Target, a bacterial acylphosphatase: MTVERKRAQIRIAGKVQGVFFRASAREQARARNLGGWVRNNPDGTVEAVLEGPADDVEEVVEWAHHGPKAAQVDDIDVQWMDPKGDVQTFEVRR

Starting antibody Fv, with heavy (HC) and light (LC) chains each numbered sequentially: VH: QVQLQQSGAELMKPGASVKISCKATGYTFTDNYMEWVKQRPGHGLEWIGEINMYNGGANYNEKFKGKATFTADTSSNTAYMQLSSLTSEDSAVYYCARLEIDPPYYIGYWGQGTSVTVSS VL: DIKMTQSPSSMYASLGERVTITCKASQDVDFLVSWFQQKPGKSPKTLIYRTSKLADGVPSRFSGSGSGQDYSLTISSLEYEDMGIYYCLQRKVKSYTFGSGTKLEIK

This is the structural model for those sequences.
Amino acid sequence: MTVERKRAQIRIAGKVQGVFFRASAREQARARNLGGWVRNNPDGTVEAVLEGPADDVEEVVEWAHHGPKAAQVDDIDVQWMDPKGDVQTFEVRR
Amino acid sequence: QVQLQQSGAELMKPGASVKISCKATGYTFTDNYMEWVKQRPGHGLEWIGEINMYNGGANYNEKFKGKATFTADTSSNTAYMQLSSLTSEDSAVYYCARLEIDPPYYIGYWGQGTSVTVSS
Amino acid sequence: DIKMTQSPSSMYASLGERVTITCKASQDVDFLVSWFQQKPGKSPKTLIYRTSKLADGVPSRFSGSGSGQDYSLTISSLEYEDMGIYYCLQRKVKSYTFGSGTKLEIK
Repeated sequence: MTVERKRAQIRIAGKVQGVFFRASAREQARARNLGGWVRNNPDGTVEAVLEGPADDVEEVVEWAHHGPKAAQVDDIDVQWMDPKGDVQTFEVRR
Repeated sequence: QVQLQQSGAELMKPGASVKISCKATGYTFTDNYMEWVKQRPGHGLEWIGEINMYNGGANYNEKFKGKATFTADTSSNTAYMQLSSLTSEDSAVYYCARLEIDPPYYIGYWGQGTSVTVSS
Repeated sequence: DIKMTQSPSSMYASLGERVTITCKASQDVDFLVSWFQQKPGKSPKTLIYRTSKLADGVPSRFSGSGSGQDYSLTISSLEYEDMGIYYCLQRKVKSYTFGSGTKLEIK
């Protein structure tokens, strides 16, 4: 059965680096077999791309509003777009 | 299982401060945020803010910055909200509510409410 | 802040009727909408989260739908215990905002 697919690009601000955000995002995404990546930006934000079944992407985006327990998320920007099919696995990037 | 038990009703004078407690009892799960909500007749529900019960970090609704201050005691599973410089506008029922940060990500538990009345 | 415009403010309906309550957000809230029920003298109770997901213990006669700026809560067949005030909430943007509420009464 074919399910609706989505892609999200998110940028997360707050106390989000050095709190296992990237590792936690990978865990969330891989548990749902999502493609994409996550990285720390020089400005202190965390950026991620998530692609896969719509309900699963939405759930990880919802999680990212608070992140792992050590994080303090002040703000999140979510940009939804059509799936590109260019990410098959989920990786932490530099 | 989990119940949120809030402190009792408060009758306060203008200009005073009040501290409301919200204790989670019963089976304690994963880490969570405690949400705080104000209800006045004619104004519905207003989100005051939230506190991370693990690290004490808080997010406040802009309207309540300077009015509300959140703290948490992780050893007793108790969250607190202090309201300062009370006016009649602060007369309301105040709720705590627990937001899970593990799946499913929703508010699963609400306290019974704490009535605060500020006399003129 | 995102304004959640809830309609109607109050309504009367008969037992067994299909009831629909709506919320319109002032901007796209990306399905991060919850619905709550509050009975007189009681705390709010979560019915729906993330647009359409039923909270534990909520009867299947409740459903939610929507996208973008437009969201609704439906009761497929009204029961007497469904009387109360219903609120929507957006959780896309902090500060989170509630709708103004819908009082549902049985005639």

All structures and binding outcomes here are computed predictions, and none has been measured.

## Mutant 1

The HC G57L, LC R91K/Y96W mutant is predicted to bind the target better than the starting design. In CDR-H2, Leu57 rests against target Gln72, which glycine hardly reached. In CDR-L3, Trp96 covers target His66, where tyrosine only grazed it, and HC Leu99 joins it there. LC Lys91 gives up the arginine's salt bridge to target Glu62 and just brushes His65. Hydrogen bonds from HC Asn55 and LC Lys94 to the target backbone at Lys69 and Val73, respectively, also go.

The added packing plausibly outweighs the polar losses, though no one edit can take the credit. This mutant becomes the incumbent.

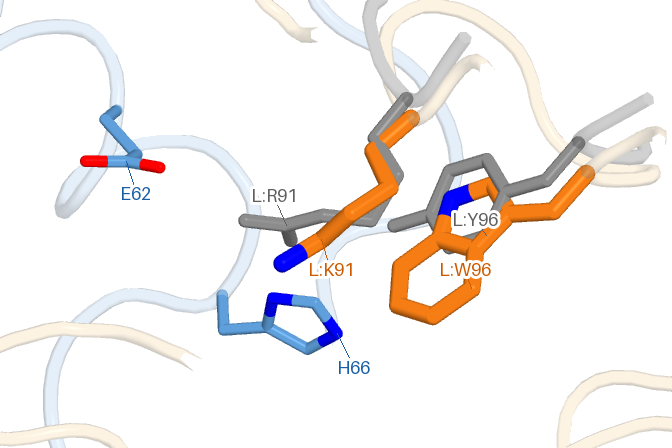
LC R91K/Y96W near target Glu62 and His66, with old side chains gray, new ones orange and target residues blue. In every panel, a dashed line is a polar contact in that particular model; the text goes by what most predictions agree on, which may be fewer bonds.

## Mutant 2

The modelled interface after LC Y49L is far less stable than the incumbent's. Tyr49 is a framework residue that only skims target Glu62, yet with leucine there the model cannot place the antibody reliably. So faint a contact does not explain the loss. The ring may instead support neighbouring LC Arg50, which faces the target's acidic residues. Tyr49 stays.

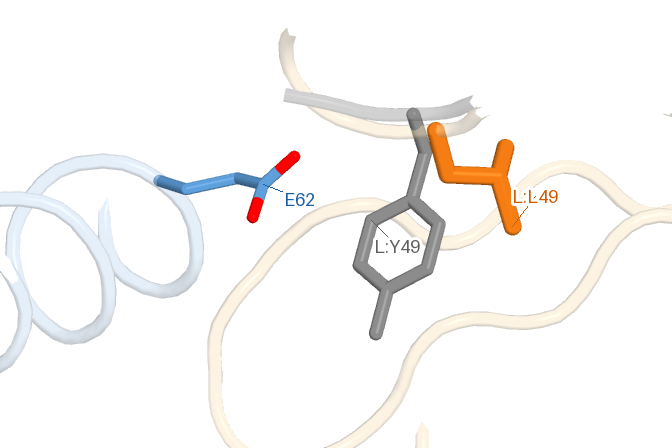
LC Y49L near target Glu62, overlaid on the earlier design's pose.

## Mutant 3

In the HC D31W, LC F31Y/K91M mutant, predicted binding is much weaker than in the incumbent. No dependable pose emerges, so only the old contacts can be read. HC Asp31, in CDR-H1, forms a salt bridge with target Lys69 that tryptophan cannot make. LC Phe31, in CDR-L1, lies against target Glu58 and Trp80, where tyrosine would need room for a hydroxyl. Methionine at LC 91 removes a positive charge near an acidic surface. Any of these could matter, and none is kept.

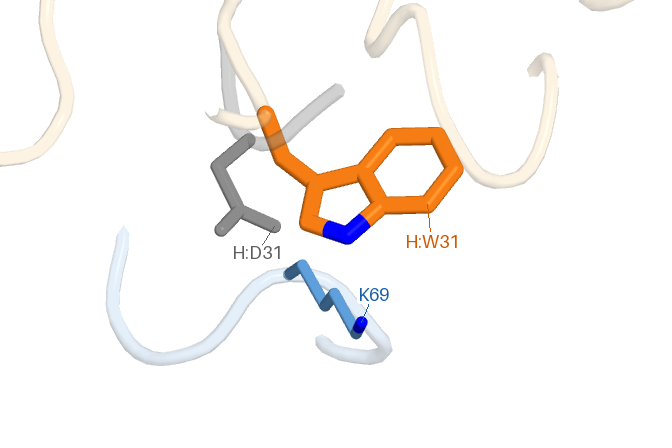
HC D31W near target Lys69, superimposed on the earlier design's pose.

## Mutant 4

The LC F31V/L32W mutant binds the target better than the incumbent, according to the prediction. Val31 lets go of target Glu58 and Trp80 and finds no lasting partner. Next to it in CDR-L1, Trp32 keeps the leucine's contacts with target Glu62 and His65 and extends to Glu58 and Val61. LC Arg50 also gains a salt bridge to Glu58.

These target residues line one face of a helix, and a broad indole seems well suited to lying across its successive turns. Both edits carry forward in the new incumbent.

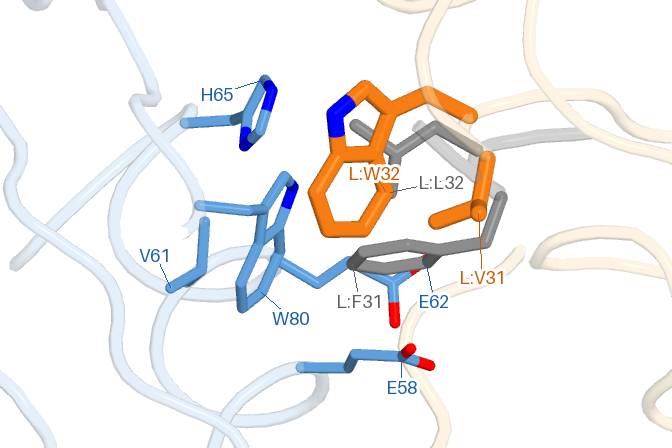
LC F31V/L32W with target Glu58, Val61, Glu62, His65 and Trp80.

## Mutant 5

After HC L57A/I101L and LC W32L, the interface is predicted to be far less stable. LC Leu32 retreats to target Glu62 and His65. HC Ala57 still meets Gln72, while HC Leu101, in CDR-H3, sits on His66 instead of Lys69. Hydrogen bonds disappear between HC Asn52 and the target's Ala71 backbone, HC Asn59 and Gln72, and LC Asp30 and Trp80, although HC Asn55 regains its bond to the Lys69 backbone.

With both chains losing contacts, the blame cannot be assigned from this mutant alone. The incumbent stands.

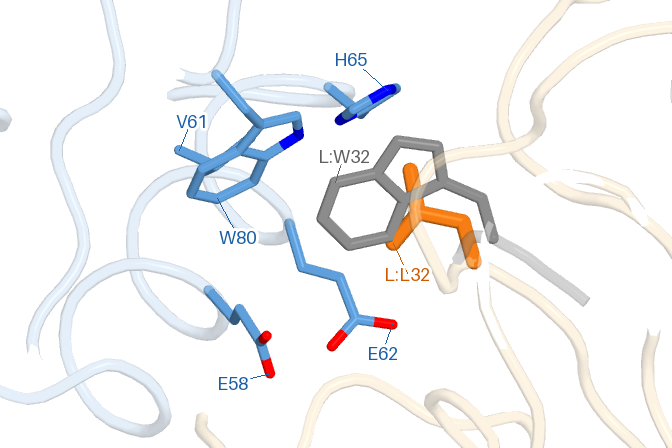
LC W32L with target Glu58, Val61, Glu62, His65 and Trp80.

## Mutant 6

In the LC V31F mutant, computed binding is much weaker than in the incumbent. The restored phenylalanine does not recover its earlier place on target Glu58 and Trp80, and only brushes Lys6. Across the interface, HC Ile101 loses target Lys69.

Phe31 was accommodated beside Leu32, so the likely trouble is crowding between two large rings now that LC 32 is tryptophan. Val31 stays, apparently useful for the room it leaves.

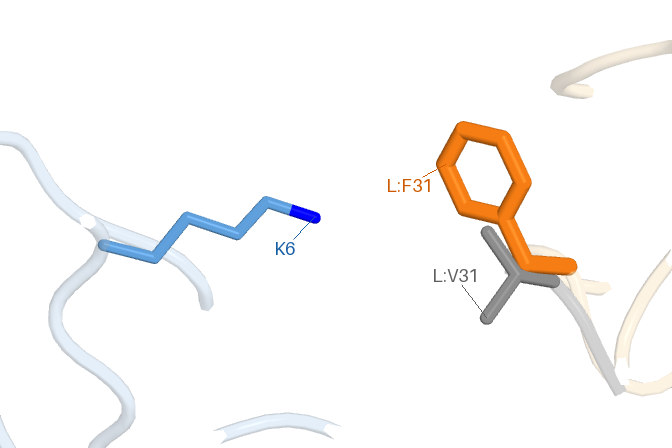
LC V31F near target Lys6.

## Mutant 7

The LC D30N/K91R mutant is expected to bind far worse than the incumbent. In CDR-L1, Asn30 still touches target Trp80 but lacks the aspartate's hydrogen bond, perhaps because an amide is a weaker acceptor than a carboxylate. Arg91 restores the salt bridge to target Glu62, and HC Ile101 picks up His66, but LC Arg50 loses its salt bridge to Asp55.

Recovering one ion pair may therefore disturb another, though the two edits cannot be separated. Neither is kept.

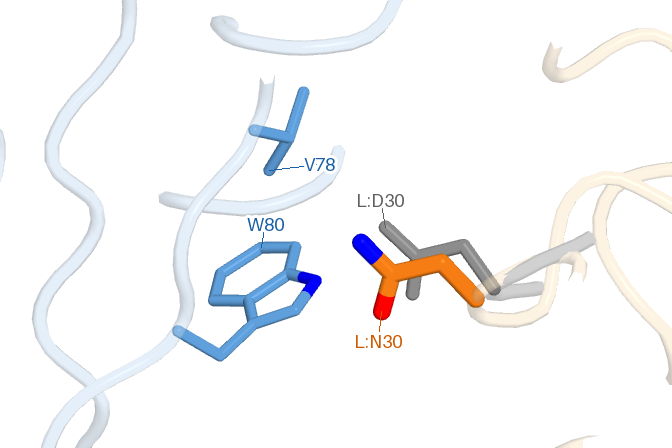
LC D30N near target Val78 and Trp80.

## Mutant 8

The predicted interface after HC Y33I/N55K/L99F is much less stable. Ile33 in CDR-H1 and Phe99 in CDR-H3 both keep contact with target His66. In CDR-H2, Lys55 merely leans on Ala70, where asparagine hydrogen-bonded to the backbone of Ala70 and Ala71. HC Asn52 also loses its bond to Ala71, and HC Ile101 leaves Lys69.

The hold on this target loop loosens, possibly because a long cation fits poorly near Lys69, or because reshaping the pocket around His66 shifts the pose. The incumbent is unchanged.

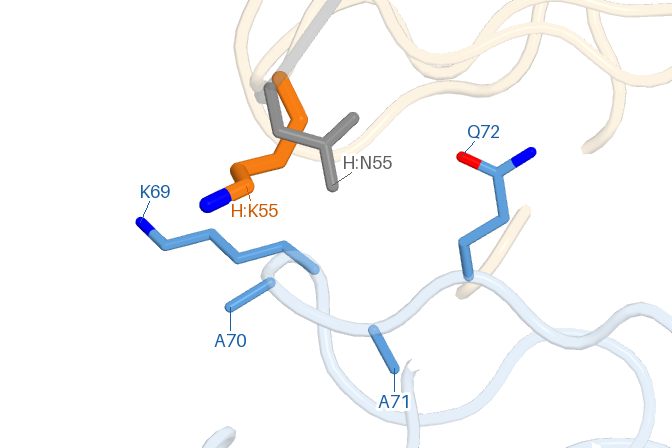
HC N55K beside target Lys69, Ala70, Ala71 and Gln72.

## Mutant 9

In the HC Y33F/L99A, LC D30S mutant, binding is predicted to be far weaker, and the model settles on no trustworthy complex. In the incumbent, HC Tyr33 and Leu99 both press on target His66, and LC Asp30 hydrogen-bonds to Trp80. The edits remove a hydroxyl, most of an aliphatic side chain and a charge. A cavity beside His66 is one plausible cost, but it is not isolated. All three edits are dropped.

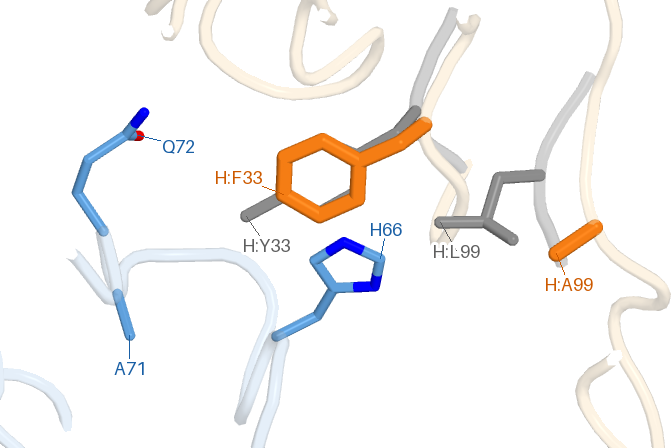
HC Y33F/L99A with target His66, Ala71 and Gln72.

## Mutant 10

The LC W32L mutant binds worse than the incumbent in the model. Leucine holds target Glu62 and His65 but falls short of Glu58 and Val61. This single edit supports the idea that tryptophan's reach along the helix matters. The drop is smaller than in mutant 5, suggesting that the HC edits there added a cost of their own. Trp32 stays.

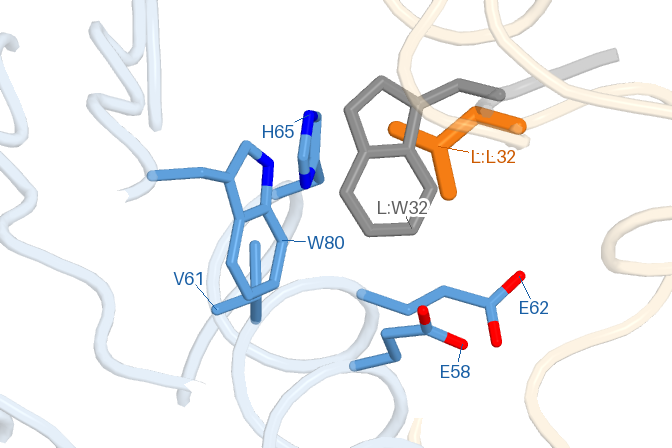
LC W32L against target Glu58, Val61, Glu62, His65 and Trp80.

## Mutant 11

After HC Y105I, the computed interface is more stable than the incumbent's. In CDR-H3, Tyr105 hydrogen-bonded to target Gln28 and lay against Glu59, Glu62 and Trp63. Isoleucine keeps only Glu62 and Trp63, but nearby HC Pro103 now settles onto Trp63 too.

A compact branched side chain may let the loop sit closer to the target's indole, with the nonpolar fit repaying the lost hydrogen bond. This mutant becomes the incumbent.

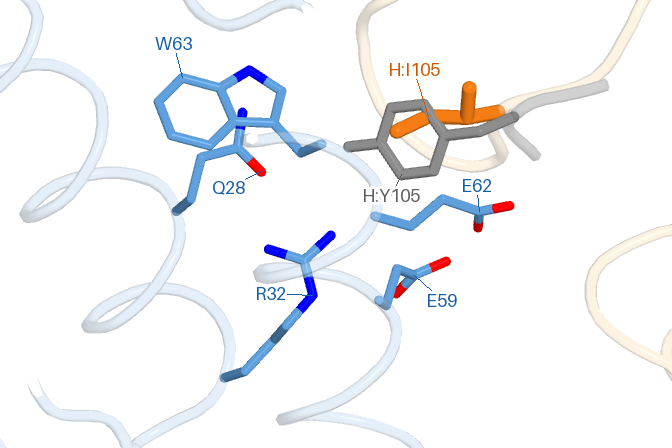
HC Y105I with target Gln28, Arg32, Glu59, Glu62 and Trp63.

## Mutant 12

In the HC L57Y mutant, predicted binding is about as strong as in the incumbent. Leu57 by now rests on target Lys15 as well as Gln72. Tyrosine trades Lys15 for Val73 and hydrogen-bonds to the Val73 backbone and to Asp74, while LC Val31 picks up Glu58. However, HC Asn52 and Asn59 lose their bonds to Ala71 and Gln72. The new bonds seem only to replace the old, and Leu57 stays.

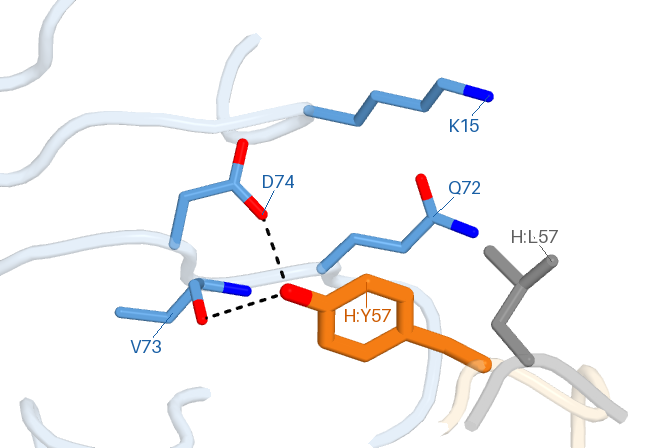
HC L57Y with target Lys15, Gln72, Val73 and Asp74.

## Mutant 13

The HC Y54Q/N59H mutant is predicted to bind about as well as the incumbent. Both edits are in CDR-H2. Gln54 keeps the tyrosine's contact with target Lys69 but not with Ala70. His59 preserves the hydrogen bond to Gln72, lies against that residue, and adds bonds to Asp74 and the Val73 backbone. A gain and a loss may cancel, or both edits may be neutral. Neither is carried forward.

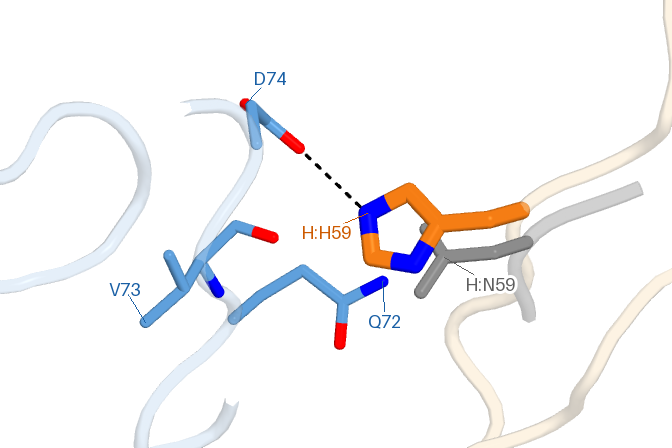
HC N59H with target Gln72, Val73 and Asp74.

## Mutant 14

With HC Y33L/Y54Q and LC W32K, the modelled interface is far less stable, and no convincing pose is found. Three aromatics go at once: HC Tyr33 from target His66, HC Tyr54 from Lys69 and Ala70, and LC Trp32 from the helix face and Trp80.

Gln54 was tolerated alongside His59, so suspicion falls more on the other two edits. Lysine might complement the target's glutamates in charge, but it cannot supply an indole's flat surface. The incumbent holds.

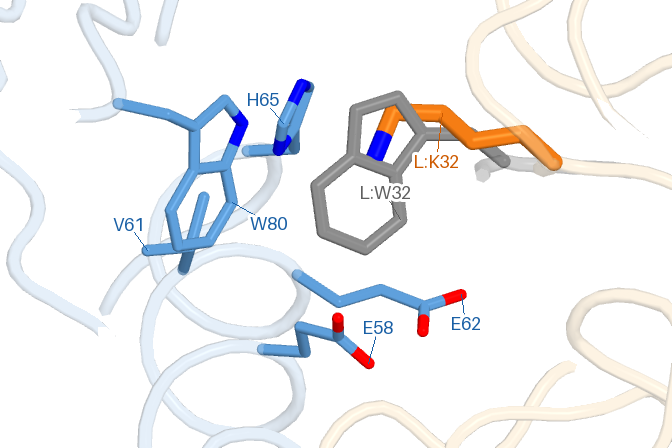
LC W32K with target Glu58, Val61, Glu62, His65 and Trp80.

## Mutant 15

In the HC T30D/L57A mutant, expected binding is much weaker than in the incumbent. In CDR-H1, Thr30 had no regular partner, and aspartate only grazes target Lys69. Ala57 keeps Gln72 but loses Lys15. HC Asn52 and Asn59 lose their hydrogen bonds to Ala71 and Gln72, and HC Ile101 loses Lys69.

The same two bonds vanished with Ala57 in mutant 5 and with Tyr57. Leucine may seat CDR-H2 so that they form, with tyrosine making up for their loss and alanine unable to. Asp30 could also contribute, and both edits are discarded.

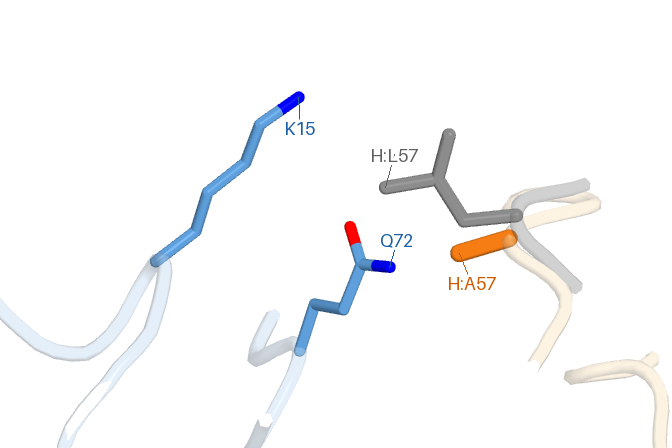
HC L57A with target Lys15 and Gln72.

## Mutant 16

The HC N55Y mutant is predicted to bind worse than the incumbent. At this stage Asn55 lies only lightly along the target from Lys69 to Gln72, and tyrosine replaces that with packing on Ala70. The contacts do not clearly explain the decline. Together with the Lys55 mutant, it hints that a small polar residue suits this spot beside exposed backbone. Asn55 stays.

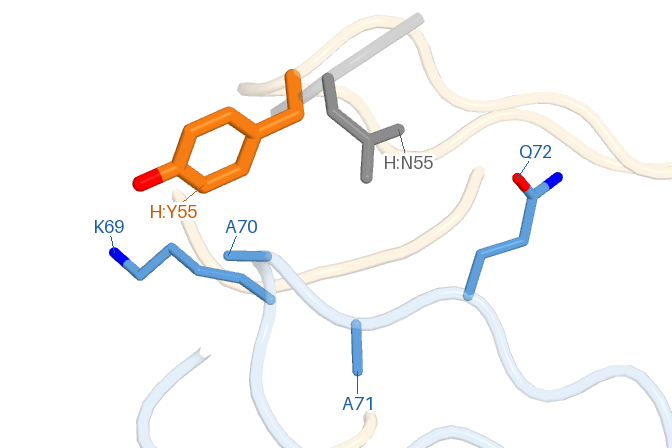
HC N55Y beside target Lys69, Ala70, Ala71 and Gln72.

## The resulting design

The best design overall is mutant 11, carrying HC G57L/Y105I and LC F31V/L32W/R91K/Y96W. It is predicted to bind far better than the start, with a confidently modelled interface.

Final sequence: VH: QVQLQQSGAELMKPGASVKISCKATGYTFTDNYMEWVKQRPGHGLEWIGEINMYNGLANYNEKFKGKATFTADTSSNTAYMQLSSLTSEDSAVYYCARLEIDPPIYIGYWGQGTSVTVSS VL: DIKMTQSPSSMYASLGERVTITCKASQDVDVWVSWFQQKPGKSPKTLIYRTSKLADGVPSRFSGSGSGQDYSLTISSLEYEDMGIYYCLQKKVKSWTFGSGTKLEIK

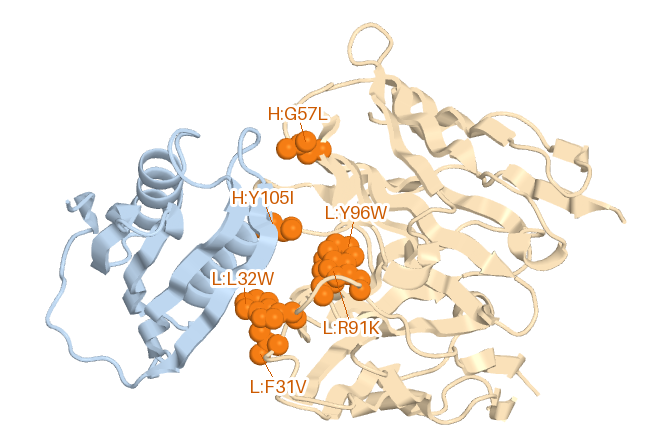
The whole final complex, with the target pale blue, the binder pale orange and side chains that differ from the start as orange spheres.

## What the target wants

The predictions favor close packing along the target helix from Asp55 to His66. LC 32 wants a broad aromatic spanning Glu58, Val61, Glu62 and His65 and reaching Trp80, with a small neighbour at LC 31. Target Trp63 suits compact nonpolar residues, here HC Ile105 and Pro103. His66 is enclosed by HC Tyr33, HC Leu99 and LC Trp96, with hydrogen bonds from HC Glu50 and LC Lys94. The helix's acidic residues pair with LC Arg50 and Lys53, though these were never varied.

On the following loop and strand, the predictions favor HC Asn52 against the backbone, a small polar residue at HC 55, leucine or tyrosine at HC 57, and a hydrogen-bonding partner for Gln72 at HC 59. HC Ile101 and Tyr54 cover Lys69.

Single edits argue against leucine at LC 32 or 49, phenylalanine at LC 31 beside Trp32, and tyrosine at HC 55. Alanine at HC 57 and replacements of HC Tyr33 or LC Asp30 also look risky, but appear only in combinations. Extra hydrogen bonds or salt bridges do not by themselves improve predicted binding, since a new one often comes with the loss of another.